# Designing a minibinder for pyruvate/ketoisovalerate oxidoreductase subunit gamma

The target is pyruvate/ketoisovalerate oxidoreductase subunit gamma from Bacillota.

Target sequence: MKEIRIHGRGGQGAVTTSEIIVYAAVQDGKFGACFPYFGFEKKGGPVSAFVRIDERKIREKNQVYNPNCIMVIDPTLLSSVDVFVGAKEDSILVINAKSIEDIEIPKNITKVAFIDANKASMDIFGKLLPNTIVLGAFVKATGWVSFDKVREKTREVWGPKNIQALEFGFENVTVLEVNGGNNDDKN

Starting binder sequence: GNFPFEYELGPDNVEEFMERALEALENGQITPEEFEELLKHAAVFDKKLAEEYLKKFEEWLAAQ

Predicted structure:
Amino acid sequence: MKEIRIHGRGGQGAVTTSEIIVYAAVQDGKFGACFPYFGFEKKGGPVSAFVRIDERKIREKNQVYNPNCIMVIDPTLLSSVDVFVGAKEDSILVINAKSIEDIEIPKNITKVAFIDANKASMDIFGKLLPNTIVLGAFVKATGWVSFDKVREKTREVWGPKNIQALEFGFENVTVLEVNGGNNDDKN
Amino acid sequence: GNFPFEYELGPDNVEEFMERALEALENGQITPEEFEELLKHAAVFDKKLAEEYLKKFEEWLAAQ
Repeated sequence: MKEIRIHGRGGQGAVTTSEIIVYAAVQDGKFGACFPYFGFEKKGGPVSAFVRIDERKIREKNQVYNPNCIMVIDPTLLSSVDVFVGAKEDSILVINAKSIEDIEIPKNITKVAFIDANKASMDIFGKLLPNTIVLGAFVKATGWVSFDKVREKTREVWGPKNIQALEFGFENVTVLEVNGGNNDDKN
Repeated sequence: GNFPFEYELGPDNVEEFMERALEALENGQITPEEFEELLKHAAVFDKKLAEEYLKKFEEWLAAQ
């Protein structure tokens, strides 16, 4: 089972991002469920969204406490939220960041995918909309869902300009192995 | 029980999700604005079904 926890702020599309990932997984012939936490947080407050993907029916109906992939849409959360809590061994981090030199990455994270999605979203949209770029980076880094299915649903939900953002994230993410871990890209 | 919006949402359970949301609205557990937000999420998986529940929501509002 692949388990994803997505960290963002209210209004940054973390919940919708989880839904697009689940949609793409099901279109790939897998089982997917998202667990959008509808706490109705005010704009700007921390938000988490949760995804499960498996080859078998998903019976879990709770939040993802032990992810093997962590997505960080808004890196300002690193100062106030432990985005790494409960992460499994050999977990993957996908993060909106210009650099990871100043990020304290725990030993159980063995793959880091990062991209300056703030700059990219300013270049593409003229405003700070990093979520679709981080989604593209996620698809590249994990290969857990088909890019074409994510792209089709992204176009439907957020419109065609977000395709440029998605493609940018997919093509331009930097992927590093860290903490001496093996790259485990199996199911 | 569990609050219905802590349950999973996916392509195969949109109707169950929306029925629980409508019940929560009718019981005063969520606001009309919160119900509208849940409609947007359901529409990601099933636009036609979300439109059917939008009509049910409008009928409920008119009866208040």

All structures and changes in binding described here are computed predictions, not measurements.

## 1. P11A and F45A

Substituting P11A and F45A gives a poorer predicted binder than the starting design, which remains the parent sequence. In the parent, binder loop residue P11 touches target V26, while F45, in helix 2, lies against target E19, V22, Y23 and C34. The variant cannot be placed reliably on the target. Trimming both rings probably sacrifices nonpolar packing, though their separate costs are unknown.

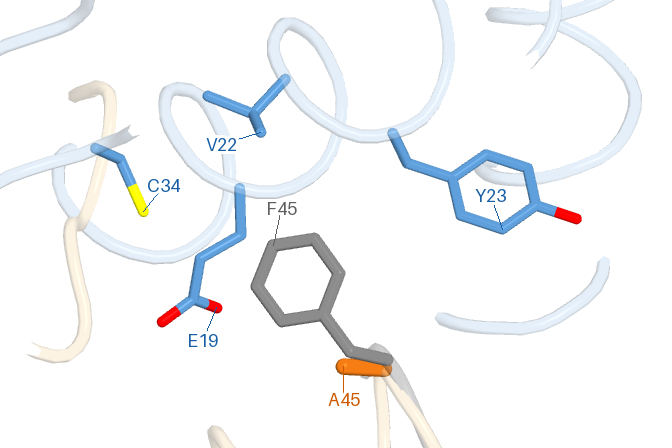
F45A overlaid on the parent pose near target E19, V22, Y23 and C34, with the old side chain gray, the new one orange and target residues blue. Here and below, any dashes link polar atoms that lie close in one sampled model; the text counts only contacts that most of the models share.

## 2. F5A and V44Y

With F5A and V44Y, predicted affinity is lower. The parent's F5, in strand 1, rests on target F38. Its V44, in helix 2, touches target E19 and makes a backbone hydrogen bond to target K153. No dependable binding mode emerges for the variant. Alanine may give up useful aromatic contact, tyrosine may be too bulky, or both.

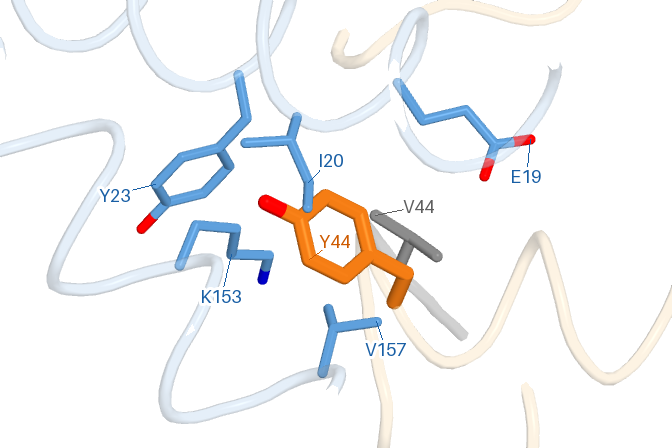
V44Y overlaid on the parent pose, with target E19, Y23, K153 and V157.

## 3. E6Q and E34L

The variant carrying E6Q and E34L comes out ahead in the prediction and becomes the parent sequence. In binder strand 1, E6 only grazes target F35 and Y37, whereas Q6 lies against Y37 and hydrogen-bonds to it. In helix 2, replacing E34 with leucine shifts contact from target F40 to F38. Binder E8 also gains a salt bridge to target K61. Both substitutions remove charge beside aromatic rings, which plausibly makes this surface easier to bury.

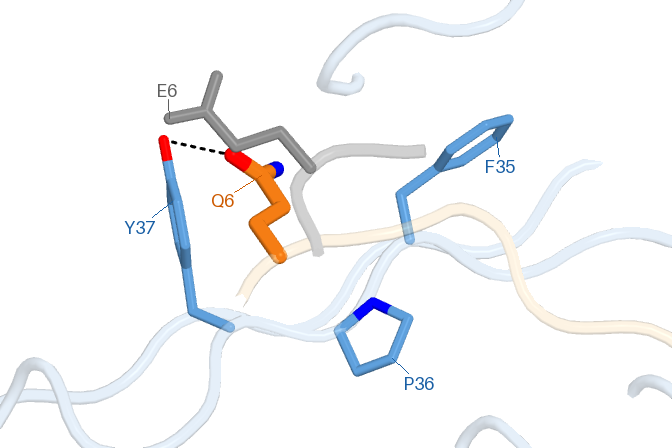
E6Q beside target F35, P36 and Y37.

## 4. F17H and L38Y

F17H with L38Y is expected to make a much weaker binder. In the parent, F17 of helix 1 and L38 of helix 2 both meet target F38; the variant has no trustworthy pose. A polar histidine and a larger tyrosine probably disturb the hydrophobic cluster around that ring, and perhaps the packing between the binder's helices.

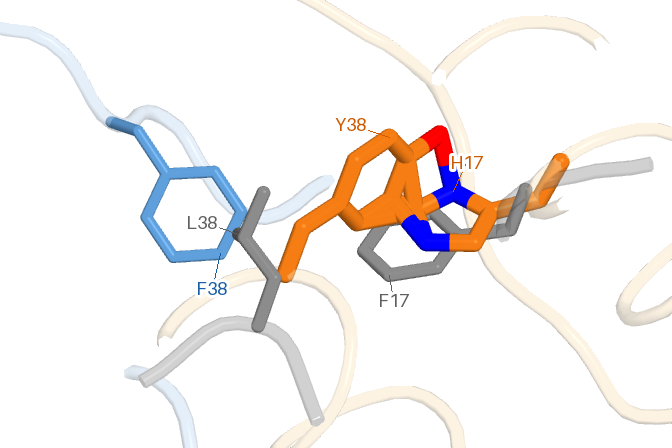
F17H and L38Y around target F38.

## 5. Q6Y and F45L

Q6Y and F45L leave predicted affinity about the same, so the parent sequence stays. Binder Y6 loses glutamine's hydrogen bond to target Y37, but contacts both F35 and Y37 and bonds to the target backbone at K61 and Q63. Binder L45 still reaches target E19 and Y23, but no longer V22 or C34. A gain at one site may offset a loss at the other.

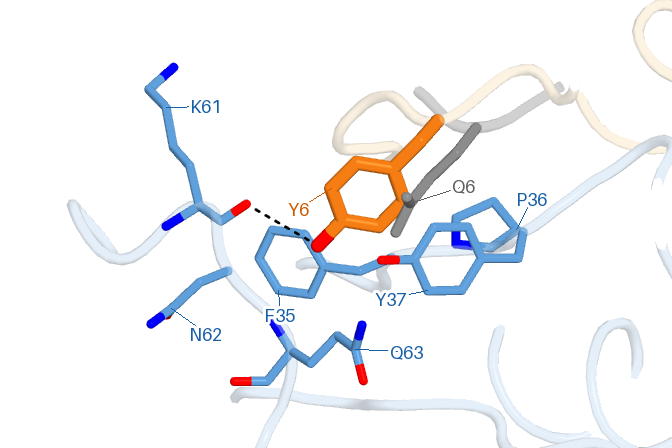
Q6Y with target F35, Y37, K61 and Q63.

## 6. E8F and L9V

Together, E8F and L9V put the variant far behind in the prediction. In the parent's loop, E8 touches target F35 and pairs with K61, while L9 contacts target P36 and shares a backbone hydrogen bond with C34. The variant's placement is uncertain. Phenylalanine cannot form the salt bridge, and the shorter, beta-branched valine may fit the loop poorly.

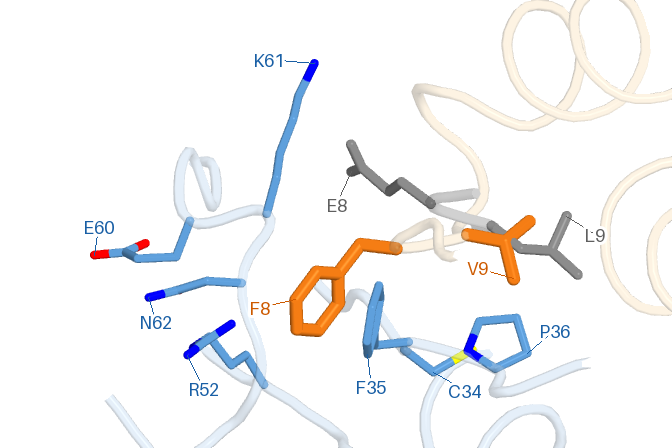
E8F and L9V near target C34, F35, P36 and K61.

## 7. L38I and F45Y

A much poorer predicted binder results from L38I and F45Y. The parent's L38 meets target F38, and its F45 covers the patch around target V22 and C34. With no reliable model of the new complex, the cause is open: isoleucine changes the side chain's shape, while tyrosine adds a hydroxyl that may be costly to bury.

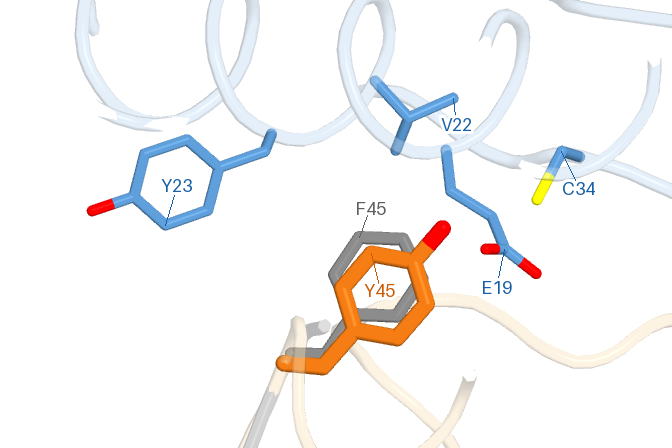
F45Y overlaid on the parent pose, with target E19, V22, Y23 and C34.

## 8. P4E and V44I

Predicted affinity is higher with P4E and V44I, and both are carried forward. In binder strand 1, E4 touches target F40, as proline does in the parent. Binder I44 keeps valine's contacts with target E19 and V157 and its backbone hydrogen bond to K153, and now also packs against K153. The extra carbon may fill the space beside that lysine, although E4 could contribute too.

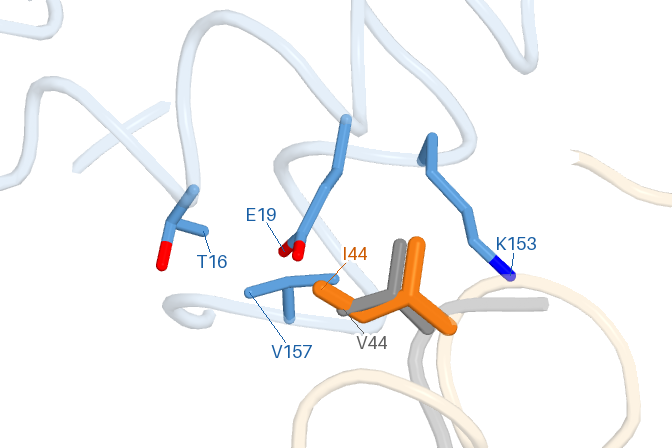
V44I among target T16, E19, K153 and V157.

## 9. G10S and L38I

G10S and L38I yield a far better predicted binder, the new parent sequence. Binder G10 merely brushes target G32, whereas S10 sits against target A33. Binder I38, like leucine, contacts target F38. Elsewhere, binder Q6 gains a hydrogen bond to the backbone of target F35, L9 gains packing with target C34, and F17 with target P36.

Serine may stiffen the loop, and isoleucine may seat the helix better, but neither is tested alone. Because I38 is tolerated here, F45Y becomes the likelier problem in variant 7.

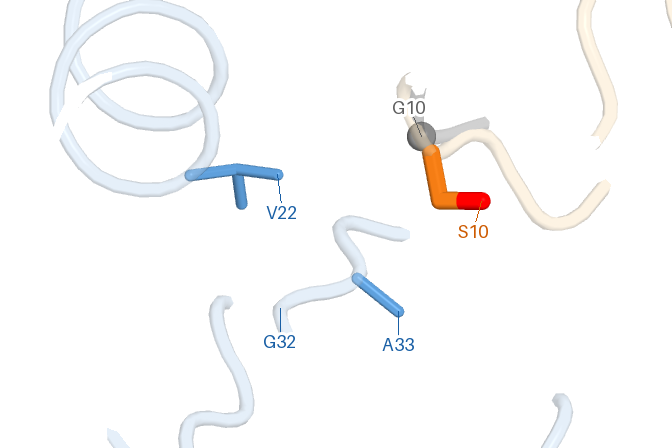
G10S with target V22, G32 and A33.

## 10. F5L and E8M

After F5L and E8M, predicted affinity is far lower. The parent's F5 holds target F38 through both packing and a backbone-to-backbone hydrogen bond, while L5 makes no consistent target contact. Binder M8 keeps glutamate's contacts with target A33 and K61 and adds F35, but binder Q6 loses its hold on F35. The likely reading is that strand 1 loosens, although removing the charge near target K61 may also matter.

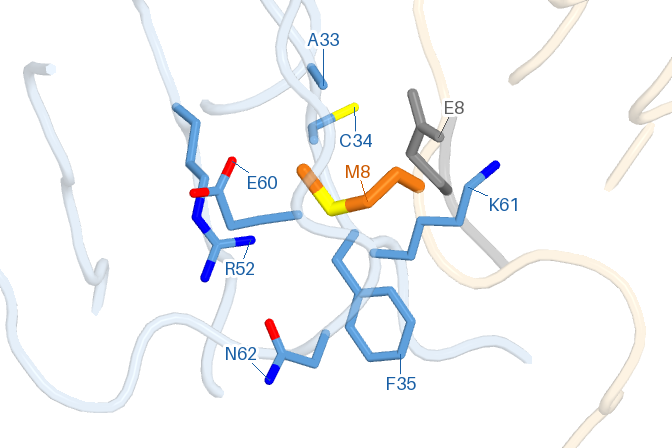
E8M near target A33, F35 and K61.

## 11. Q6Y and S10A

The Q6Y and S10A variant is expected to be a much weaker binder. Its Y6 still lies against target F35 and Y37, but lacks glutamine's hydrogen bond to the F35 backbone. Binder A10 touches target A33 just as serine does. The missing bond is a plausible cause, though a role for the serine hydroxyl cannot be excluded.

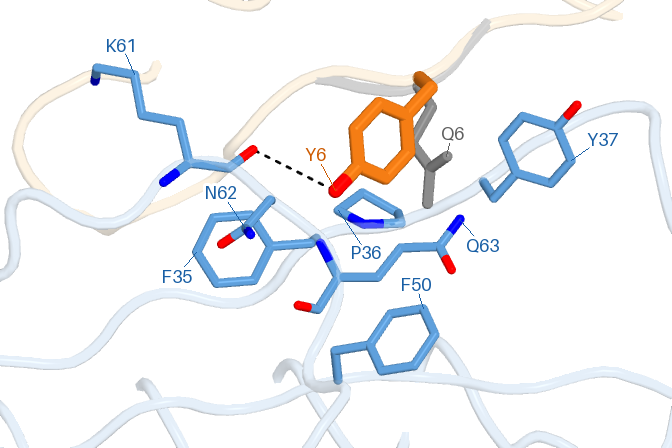
Q6Y beside target F35, Y37, F50 and Q63.

## 12. Q6E and I38L

Restoring two starting residues, through Q6E and I38L, leaves the variant far behind in the prediction. Binder E6 stays against target F35 and Y37, but hydrogen-bonds to target Q63 instead of the F35 backbone. Binder L38 retains contact with target F38, yet F17 loses target P36, and binder E37 comes close to the like-charged target E41. The result is consistent with glutamine and isoleucine helping to seat the binder, without separating their roles.

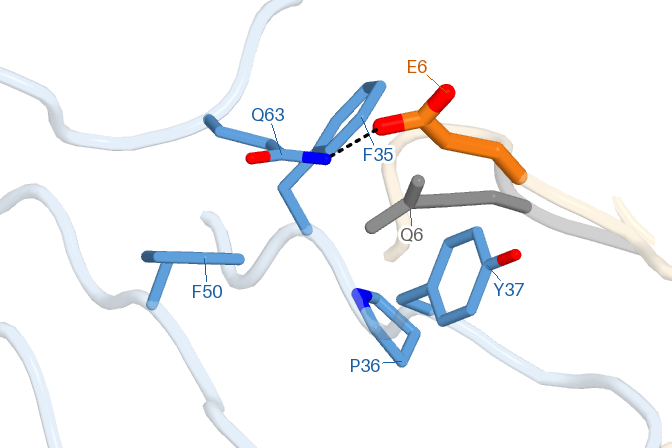
Q6E with target F35, Y37 and Q63.

## 13. Q6Y and F45L

On the current parent sequence, Q6Y and F45L give a far poorer predicted binder. As in variant 5, binder Y6 bonds to the target backbone at K61 and Q63, and L45 gives up target V22 and C34. This time, however, replacing Q6 also removes a bond to the target F35 backbone that the earlier parent lacks. That may explain why a pair that is neutral in one background is costly in another.

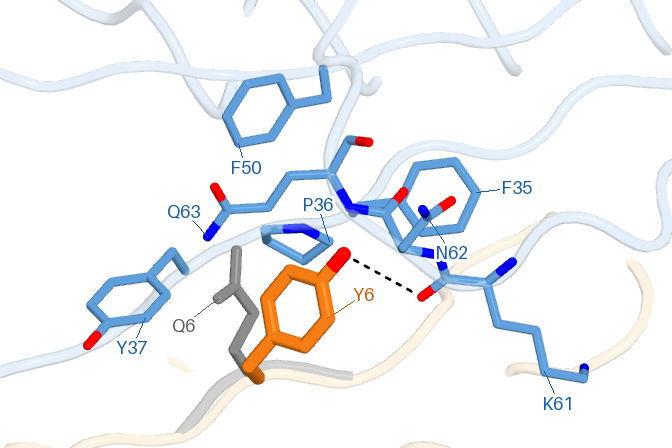
Q6Y among target F35, Y37, K61 and Q63.

## 14. Y7M and H41I

Y7M and H41I lower predicted affinity sharply. The parent's loop residue Y7 only skims target C34, F35 and P36. Its H41, in helix 2, contacts target V15, T16, E19 and F38 and hydrogen-bonds to E19. The variant finds no convincing pose. Isoleucine's side chain cannot make that bond, which makes H41I the stronger suspect, though Y7 might support the binder's own fold.

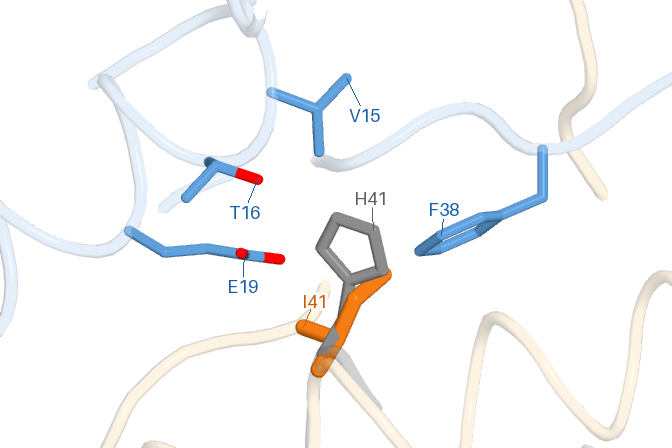
H41I overlaid on the parent pose, with target V15, T16, E19 and F38.

## 15. L9N and I38M

With L9N and I38M, the design is expected to be a far weaker binder. Binder N9 keeps the backbone hydrogen bond to target C34 and the contact with P36, but no longer packs against C34. Binder M38 still meets target F38, while L34 loses target G39. Polar asparagine and flexible methionine may both fit less snugly, but these modest contact changes do not fully explain so large a drop.

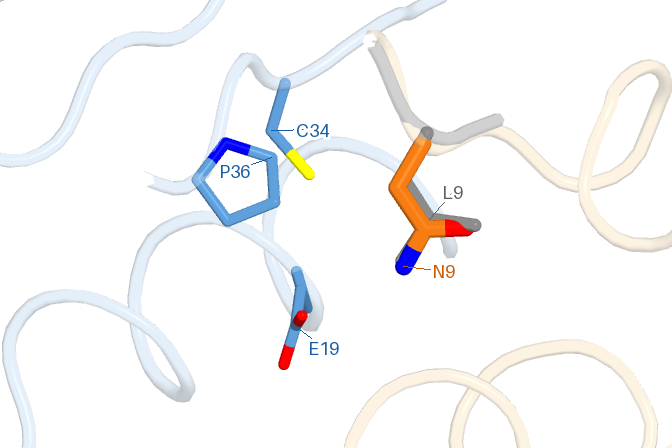
L9N near target E19, C34 and P36.

## What the target wants from a binder

The best design is variant 9, a far better predicted binder than the start. It carries P4E, E6Q, G10S, E34L, L38I and V44I.

Final binder sequence: GNFEFQYELSPDNVEEFMERALEALENGQITPELFEEILKHAAIFDKKLAEEYLKKFEEWLAAQ

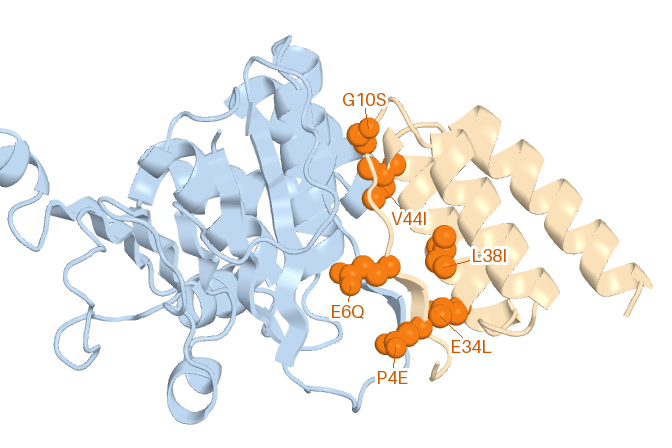
The final complex, with the target pale blue, the binder pale orange and side chains that differ from the start as orange spheres.

The predictions favor a binder strand and loop running along target A33 to F38, held by backbone hydrogen bonds from binder F5 to target F38 and from binder L9 to target C34. The preferred side chains are an aromatic ring at binder position 5, a neutral amide at 6, glutamate at 8 near target K61, leucine at 9 and serine at 10. In the final model, binder E4 also hydrogen-bonds to target Y37.

On binder helix 2, they favor aliphatic L34 and I38 against target F38, H41 bonding to target E19, I44 beside target K153 and V157, and F45 spanning target V22, Y23 and C34. In helix 3, binder K47 forms a salt bridge with target E156, whose importance is untested.

The predictions argue against shrinking binder F5 or F45, replacing Q6 or H41, putting polar residues at 9 or 17, and introducing tyrosine at 38, 44 or 45. Since every variant pairs two substitutions, each single-position preference remains an inference.